Biochemist: The target is the ester cyclase from Novosphingobium sp. PASSN1.

Target sequence: MRSHGLRPMGLYRHPLKRRRDTNMSYDLWDIAQTIDRAFHARDIEGIATYWDDEIDYVAPGASLIGKDARRLAEQVWFDAFPDAHIHVRSHFVGQDFVLMESTMTGTHTGPFLTGEMTIPPTGRRINGDYAVLLHFREGKIIKQRIYFDRLALMLDIGLGPTVIGDR

Starting minibinder: MVEEIREVLRAVIRDPSSPTAIRFLAALAFRRDPPSPRERRLARRLLEHLEAFRAAVESGDPDVPALSEDELAAVRSYIRIVRRFLA

Predicted starting complex, target first:
Amino acid sequence: MRSHGLRPMGLYRHPLKRRRDTNMSYDLWDIAQTIDRAFHARDIEGIATYWDDEIDYVAPGASLIGKDARRLAEQVWFDAFPDAHIHVRSHFVGQDFVLMESTMTGTHTGPFLTGEMTIPPTGRRINGDYAVLLHFREGKIIKQRIYFDRLALMLDIGLGPTVIGDR
Amino acid sequence: MVEEIREVLRAVIRDPSSPTAIRFLAALAFRRDPPSPRERRLARRLLEHLEAFRAAVESGDPDVPALSEDELAAVRSYIRIVRRFLA
């Protein structure tokens, strides 16, 4: 007999819990997966459905507040890597957050704004690991943090500290 | 600086998604520190021109390009970015 071993508390569950399959609790992992599907469809407005109006976003190269700025940050990635694909390697779900360890692949076929410069298309592929932390309130993302090695990304597209690049 | 604002406006008028427009607006949008007095002055001028352009498009002014609904939404979004930068 296979058993979870962790379900003895289920025997004492309050009856209200079993009747609340559509109550105010949110399936945060389902929301994160829905966002990833919208990302793959290049549907910024579908993603934006889950953003709080005052979303607090920090990633390498962008520290911003609000949906309008957040849309612009997403557009930068869609422009640079129209074929961008996200693979979630692992995820962790808390009461009000999702943490994902993901890999992004794509081909640099459009202009890429990074820092103060726009890099013309290089045709090179990226394959980069990153982590994303989503904090939720009432089914909306109020805070998003993205962590990745920006130097590794620049090296993938053929830019970076090329001390020997001039040989 | 006035030359940069003209180039941003021209880029927005031609194509609101142009790299030039995005780069300039990102410089305002991807930061949280308050604007310097110089930055505030330039952003107010940009805002005035963007608002005038949006109004001309909405009124069907024949001297400005017709924009799709998505393009007009982008212009409105850029106006809100500049307003937040000034707030």

Structural biologist: Every structure and every effect on binding here is a computational prediction, not a measurement.

Biochemist: Does the R23Q+Y78W variant bind more tightly than the starting design?

Structural biologist: No, predicted binding is far weaker. Originally, binder Arg23 in helix 2 rests against target Leu113, and binder Tyr78 in helix 4 grazes target Leu72. The variant cannot be placed reliably, so neither mutation can be singled out.

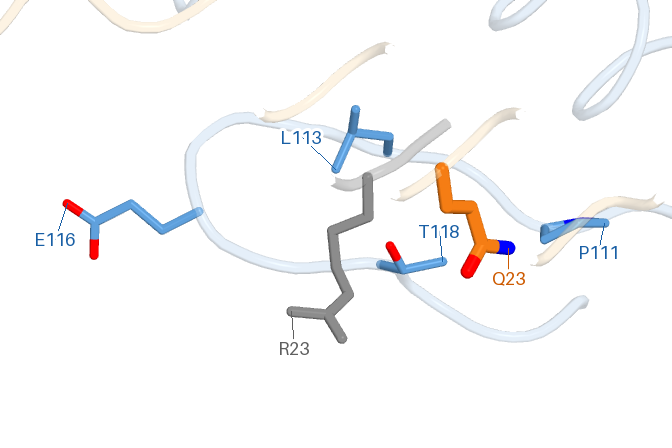
R23Q near target Pro111 and Leu113, with the old side chain gray, the new one orange and target residues blue. Here and below, any dashes link polar atoms that lie close in one sampled model; only those that persist from model to model count as bonds in the text.

Biochemist: Is A26F a gain, a loss or neutral?

Structural biologist: A large predicted loss, with no dependable binding mode. Binder Ala26 in helix 2 only brushes target Leu72 and Leu113. A ring here may crowd binder Phe30, one turn along, which already covers target Leu72.

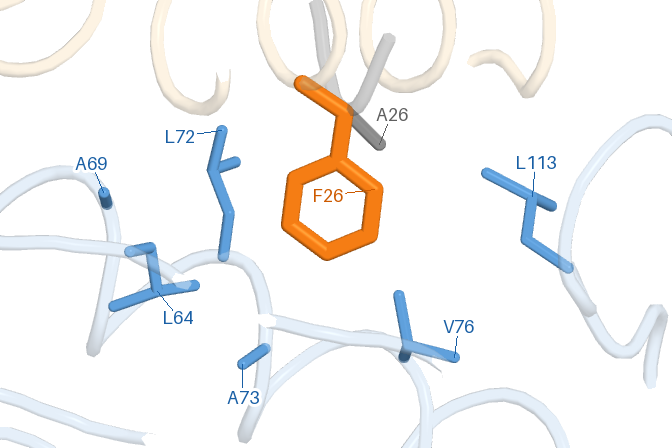
A26F beside target Leu64, Leu72 and Val76.

Biochemist: Does A26F+S77I bind more or less avidly?

Structural biologist: Far less avidly, the prediction says, and its placement is again uncertain. Isoleucine cannot make the hydrogen bond from binder Ser77 in helix 4 to target Asp68, but A26F does badly even alone.

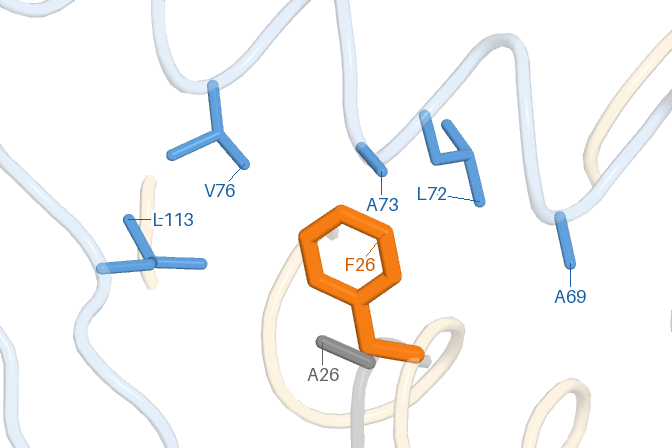
A26F facing target Leu72, Ala73 and Leu113.

Biochemist: Consider F30Q+D70S+A74W. Does it raise, lower or preserve binding?

Structural biologist: It lowers predicted binding. Binder Phe30 covers target Ala62, Leu64, Leu72 and Ala73; glutamine keeps only Leu64 and a hydrogen bond to the target's Ser63 backbone. Binder Trp74 in helix 4 newly reaches target Arg71, Leu72 and Gln75, while binder position 70 stays off the interface. The binder's Arg31–Arg32 loop also loses polar contacts, including a salt bridge to target Asp56. Those losses may outweigh the new packing.

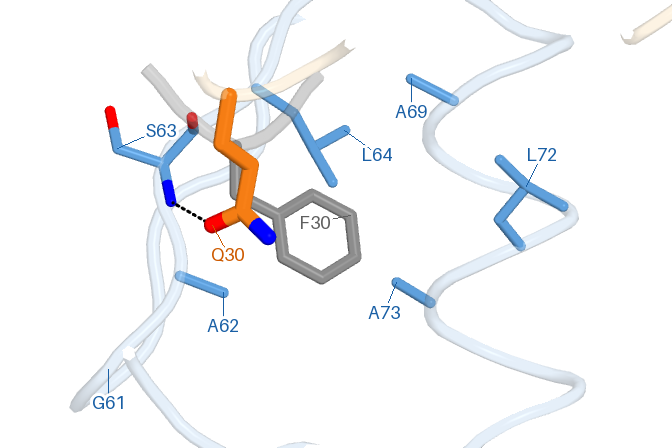
F30Q near target Ala62, Ser63 and Leu64.

Biochemist: Does R23E leave binding better or worse?

Structural biologist: Much worse in the model, with no trustworthy pose. Glutamate shortens the side chain that lies on target Leu113 and puts negative charge near target Glu116. Either could matter.

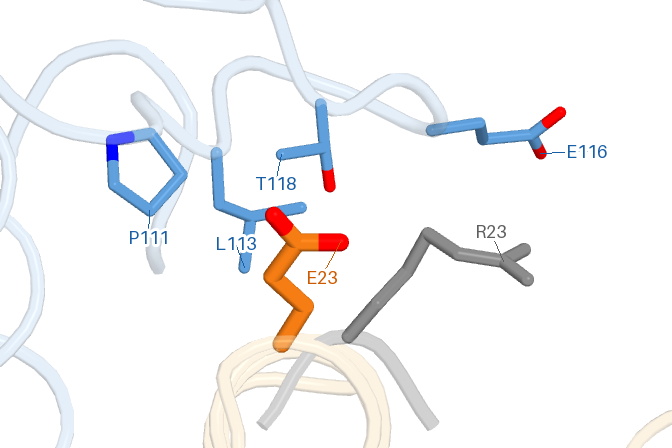
R23E laid onto the earlier design's pose, near target Leu113 and Glu116.

Biochemist: Does R32Q+Y78D+R84Y tighten binding?

Structural biologist: No, computed binding is far weaker, and no clear complex emerges. The mutations remove two salt bridges, from binder Arg32 to target Asp56 and from binder Arg84 in helix 4 to target Glu54. They also put a charge near target Leu72. Their separate costs are unknown.

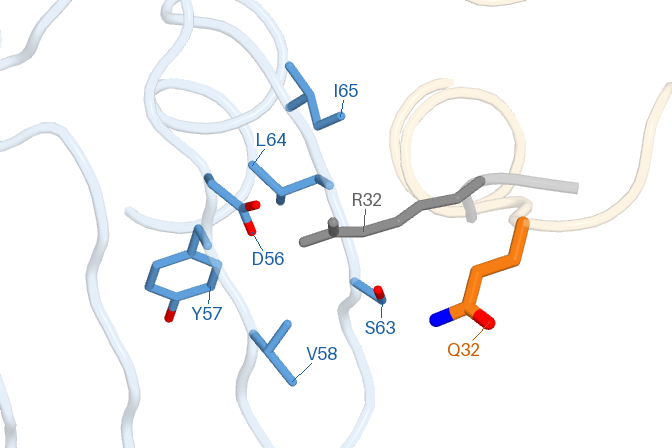
R32Q laid onto the earlier design's pose, near target Asp56, Ser63 and Ile65.

Biochemist: How would you label I22V+R23E+R80K?

Structural biologist: A large predicted loss, without a reliable pose. Valine trims binder Ile22, which lies on target Leu72, and lysine may alter the salt bridge from binder Arg80 to target Asp68. R23E alone is already very damaging, so this says little about the other two.

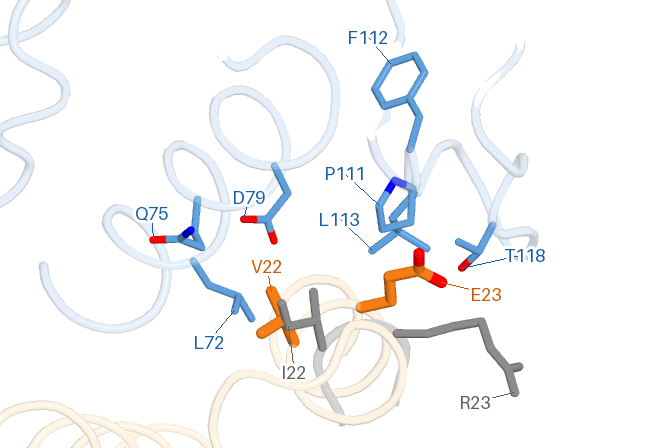
I22V and R23E laid onto the earlier design's pose, near target Leu72 and Leu113.

Biochemist: Is A26F+F30Q+A74W more or less avid?

Structural biologist: More avid by prediction, and it becomes the current lead. Binder Phe26 now spreads over target Leu64, Leu72, Ala73, Val76 and Leu113. Binder Gln30 touches target Ala62 and hydrogen-bonds to the Ser63 backbone, while binder Trp74 lies on target Leu72 and Gln75. The Arg32 salt bridge to target Asp56 disappears. Plausibly, removing the ring at 30 makes room for one at 26, though the three contributions cannot be separated.

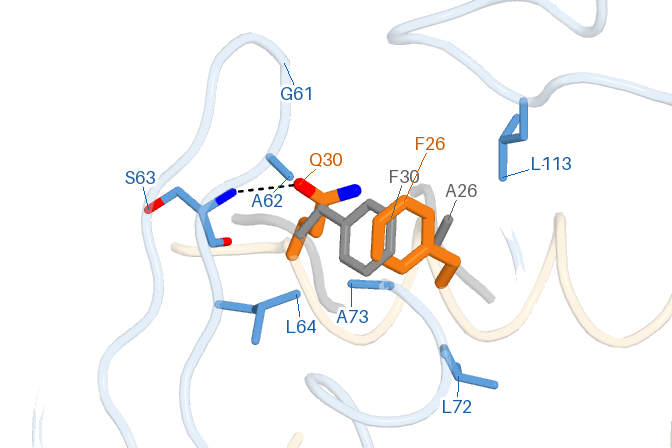
F30Q and A26F beside target Ser63, Leu64 and Leu72.

Biochemist: What does I22V+I81Y do relative to the current lead?

Structural biologist: It sharply lowers predicted binding and leaves the pose unresolved. In the lead, binder Ile22 contacts target Leu72 and Gln75, and binder Ile81 in helix 4 contacts target Asp68 and Leu72. Valine may reach too little, or tyrosine may be too bulky.

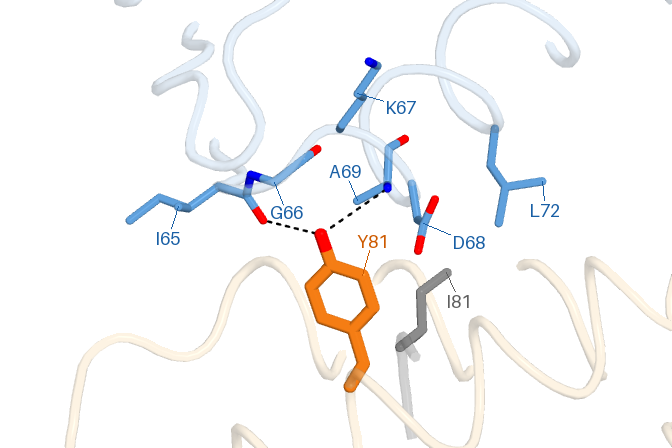
I81Y near target Asp68, Ala69 and Leu72.

Biochemist: Is S77I alone better or worse?

Structural biologist: Neither; predicted binding is about equal, so the lead stands. Binder Ser77 hydrogen-bonds to target Asp68 and Arg71, whereas isoleucine simply packs against them. Binder Arg31 gains polar contacts with target Asp56 and Ser63, and binder Gln30 leaves target Ala62. The exchanges seem to balance.

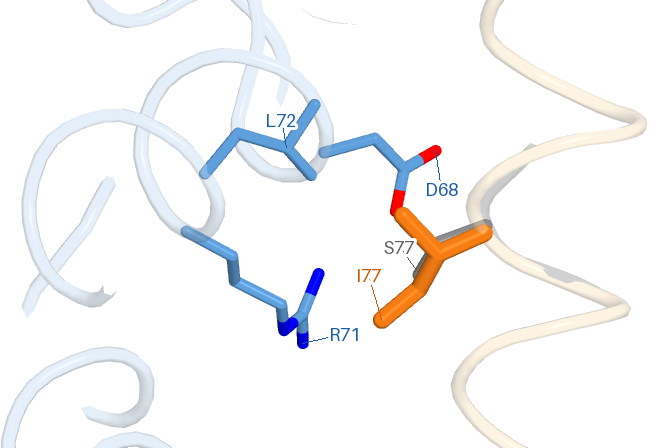
S77I beside target Asp68, Arg71 and Leu72.

Biochemist: Does L25F+A73S+S77I bind more tightly?

Structural biologist: Yes, it is predicted to, and all three carry forward. Binder Ile77 again trades hydrogen bonds for packing on target Asp68 and Arg71. Binder position 25 in helix 2 skims target Leu72 before and after, and binder position 73 makes no lasting contact. Since S77I alone is neutral, the other mutations seem to matter, but the contacts don't show how.

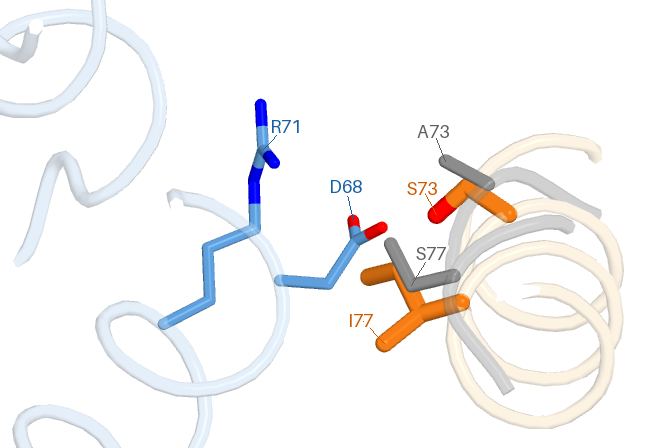
S77I and A73S with target Asp68 and Arg71.

Biochemist: Gain, loss or neutral for A43L+I81V?

Structural biologist: A computed gain, making this the current lead. Binder position 43 in helix 3 stays clear of the target. Binder Val81 only brushes target Asp68 and Leu72, where isoleucine packs, and binder Gln30 picks up target Leu64. The helices may settle differently, but neither mutation can take the credit alone.

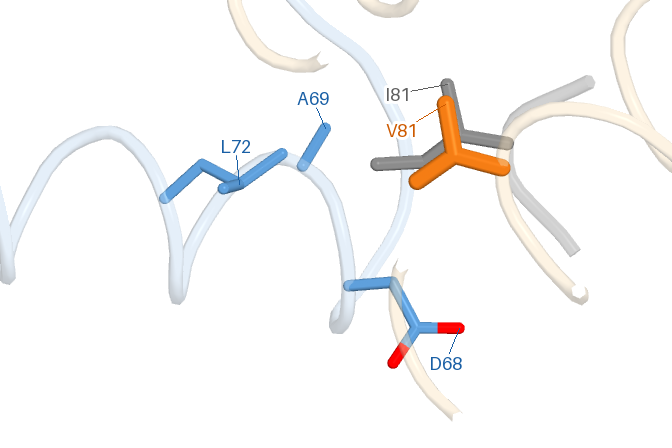
I81V near target Asp68, Ala69 and Leu72.

Biochemist: Does A29G+Y78D+R84Y bind more or less avidly?

Structural biologist: Far less avidly in the prediction, with no convincing pose. Glycine removes the methyl that binder Ala29 rests on target Ala69 and may loosen helix 2. As before, Y78D brings charge near target Leu72 and R84Y removes the salt bridge to target Glu54. Both variants with that pair fare badly, though it never appears alone.

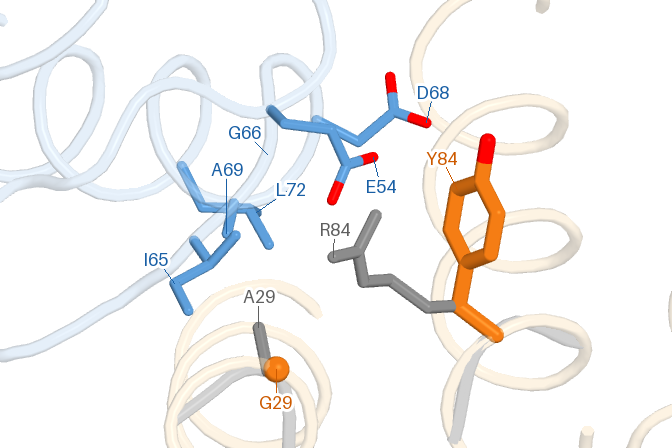
R84Y and A29G laid onto the earlier design's pose, near target Glu54 and Ala69.

Biochemist: Does F26M raise, lower or preserve binding?

Structural biologist: It lowers modelled binding. Binder Phe26 contacts target Leu64, Leu72, Ala73 and Val76; methionine keeps only Leu72 and Ala73, and binder Gln30 also loses target Leu64. The flexible chain may fit this patch less well than the ring.

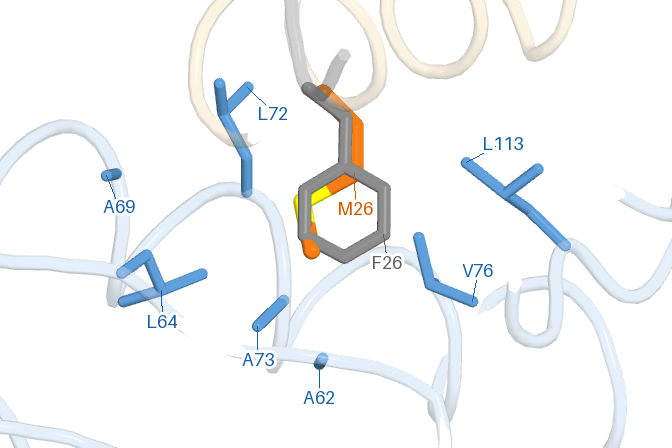
F26M facing target Leu64, Leu72, Ala73 and Val76.

Biochemist: Is F26I better or worse than the current lead?

Structural biologist: Worse, by prediction. Isoleucine retains target Leu64, Leu72 and Ala73 but misses Val76. Binder Tyr78 gains packing on target Leu72 while binder Ile22 loses it, so the branched side chain may disturb its neighbors' fit.

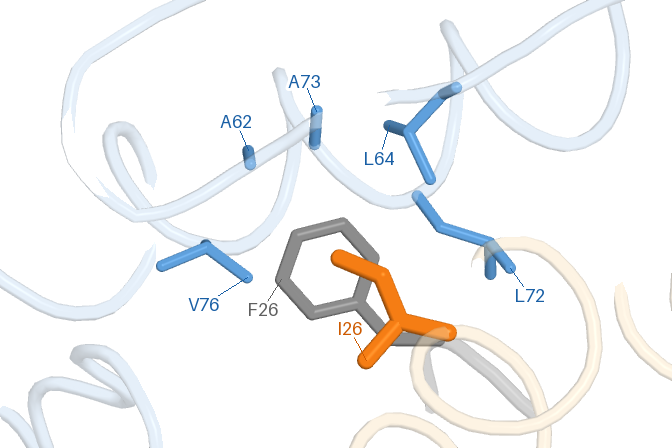
F26I beside target Leu64, Leu72 and Val76.

Biochemist: Does F26A bind more tightly?

Structural biologist: Yes, predicted binding is tighter, and it takes the lead. Binder Ala26 keeps only target Leu72, but helix 2 makes new contacts: binder Ile22 reaches target Val76, Arg23 meets target Pro111, and Pro19 moves from there to target Asp79. Binder Ile77 loses target Arg71. Alanine may let the helix reseat in a way that methionine and isoleucine do not, so coverage by this one residue is a poor guide.

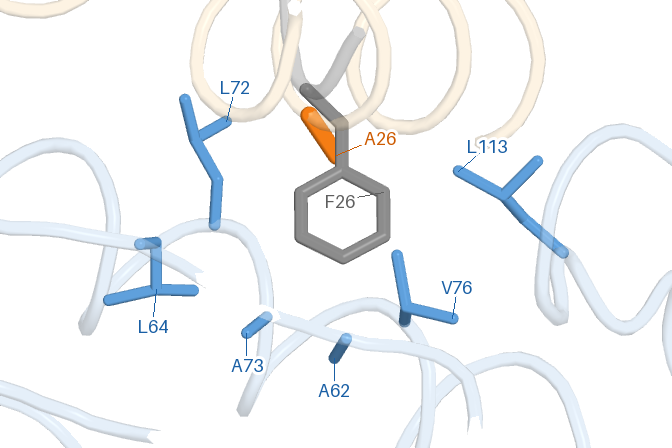
F26A facing target Leu64, Leu72 and Val76.

Biochemist: Which design is best overall?

Structural biologist: That last one, L25F+F30Q+A43L+A73S+A74W+S77I+I81V relative to the start. Its interface is confidently modelled, and its predicted binding is far better than the starting design's.

Final sequence: MVEEIREVLRAVIRDPSSPTAIRFFAALAQRRDPPSPRERRLLRRLLEHLEAFRAAVESGDPDVPALSEDELSWVRIYIRVVRRFLA

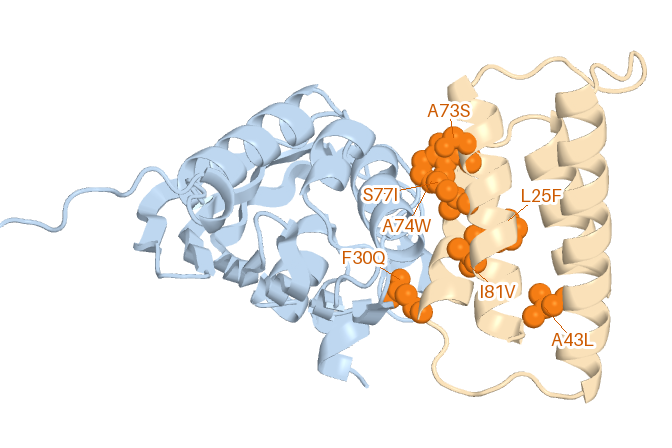
The final complex, with the target pale blue, the binder pale orange and side chains that differ from the start as orange spheres.

Biochemist: What does this target want from a binder?

Structural biologist: The predictions favor nonpolar packing around target Leu72, supplied by binder Ile22, Phe25 and Ala26 in helix 2 and Trp74, Ile77 and Tyr78 in helix 4. Trp74 also reaches target Ile44, Arg71 and Gln75, and binder Ala29 sits on target Ala69.

Around that core, they favor long arginines at binder position 23, lying on target Pro111, Leu113 and Thr118, and at 80 and 84, pairing with target Asp68 and Glu54. Only position 23 is tested alone. Binder Gln30 suits the edge of the target's strand, packing on Ala62 and Leu64 and hydrogen-bonding to the Ser63 backbone.

They disfavor glutamate at binder position 23 and phenylalanines at both 26 and 30. In the later background, position 26 does best with alanine, then phenylalanine, with methionine and isoleucine behind. Aspartate at 78, tyrosine at 81 or 84, valine at 22 and glycine at 29 deserve caution, although each appears only alongside other mutations.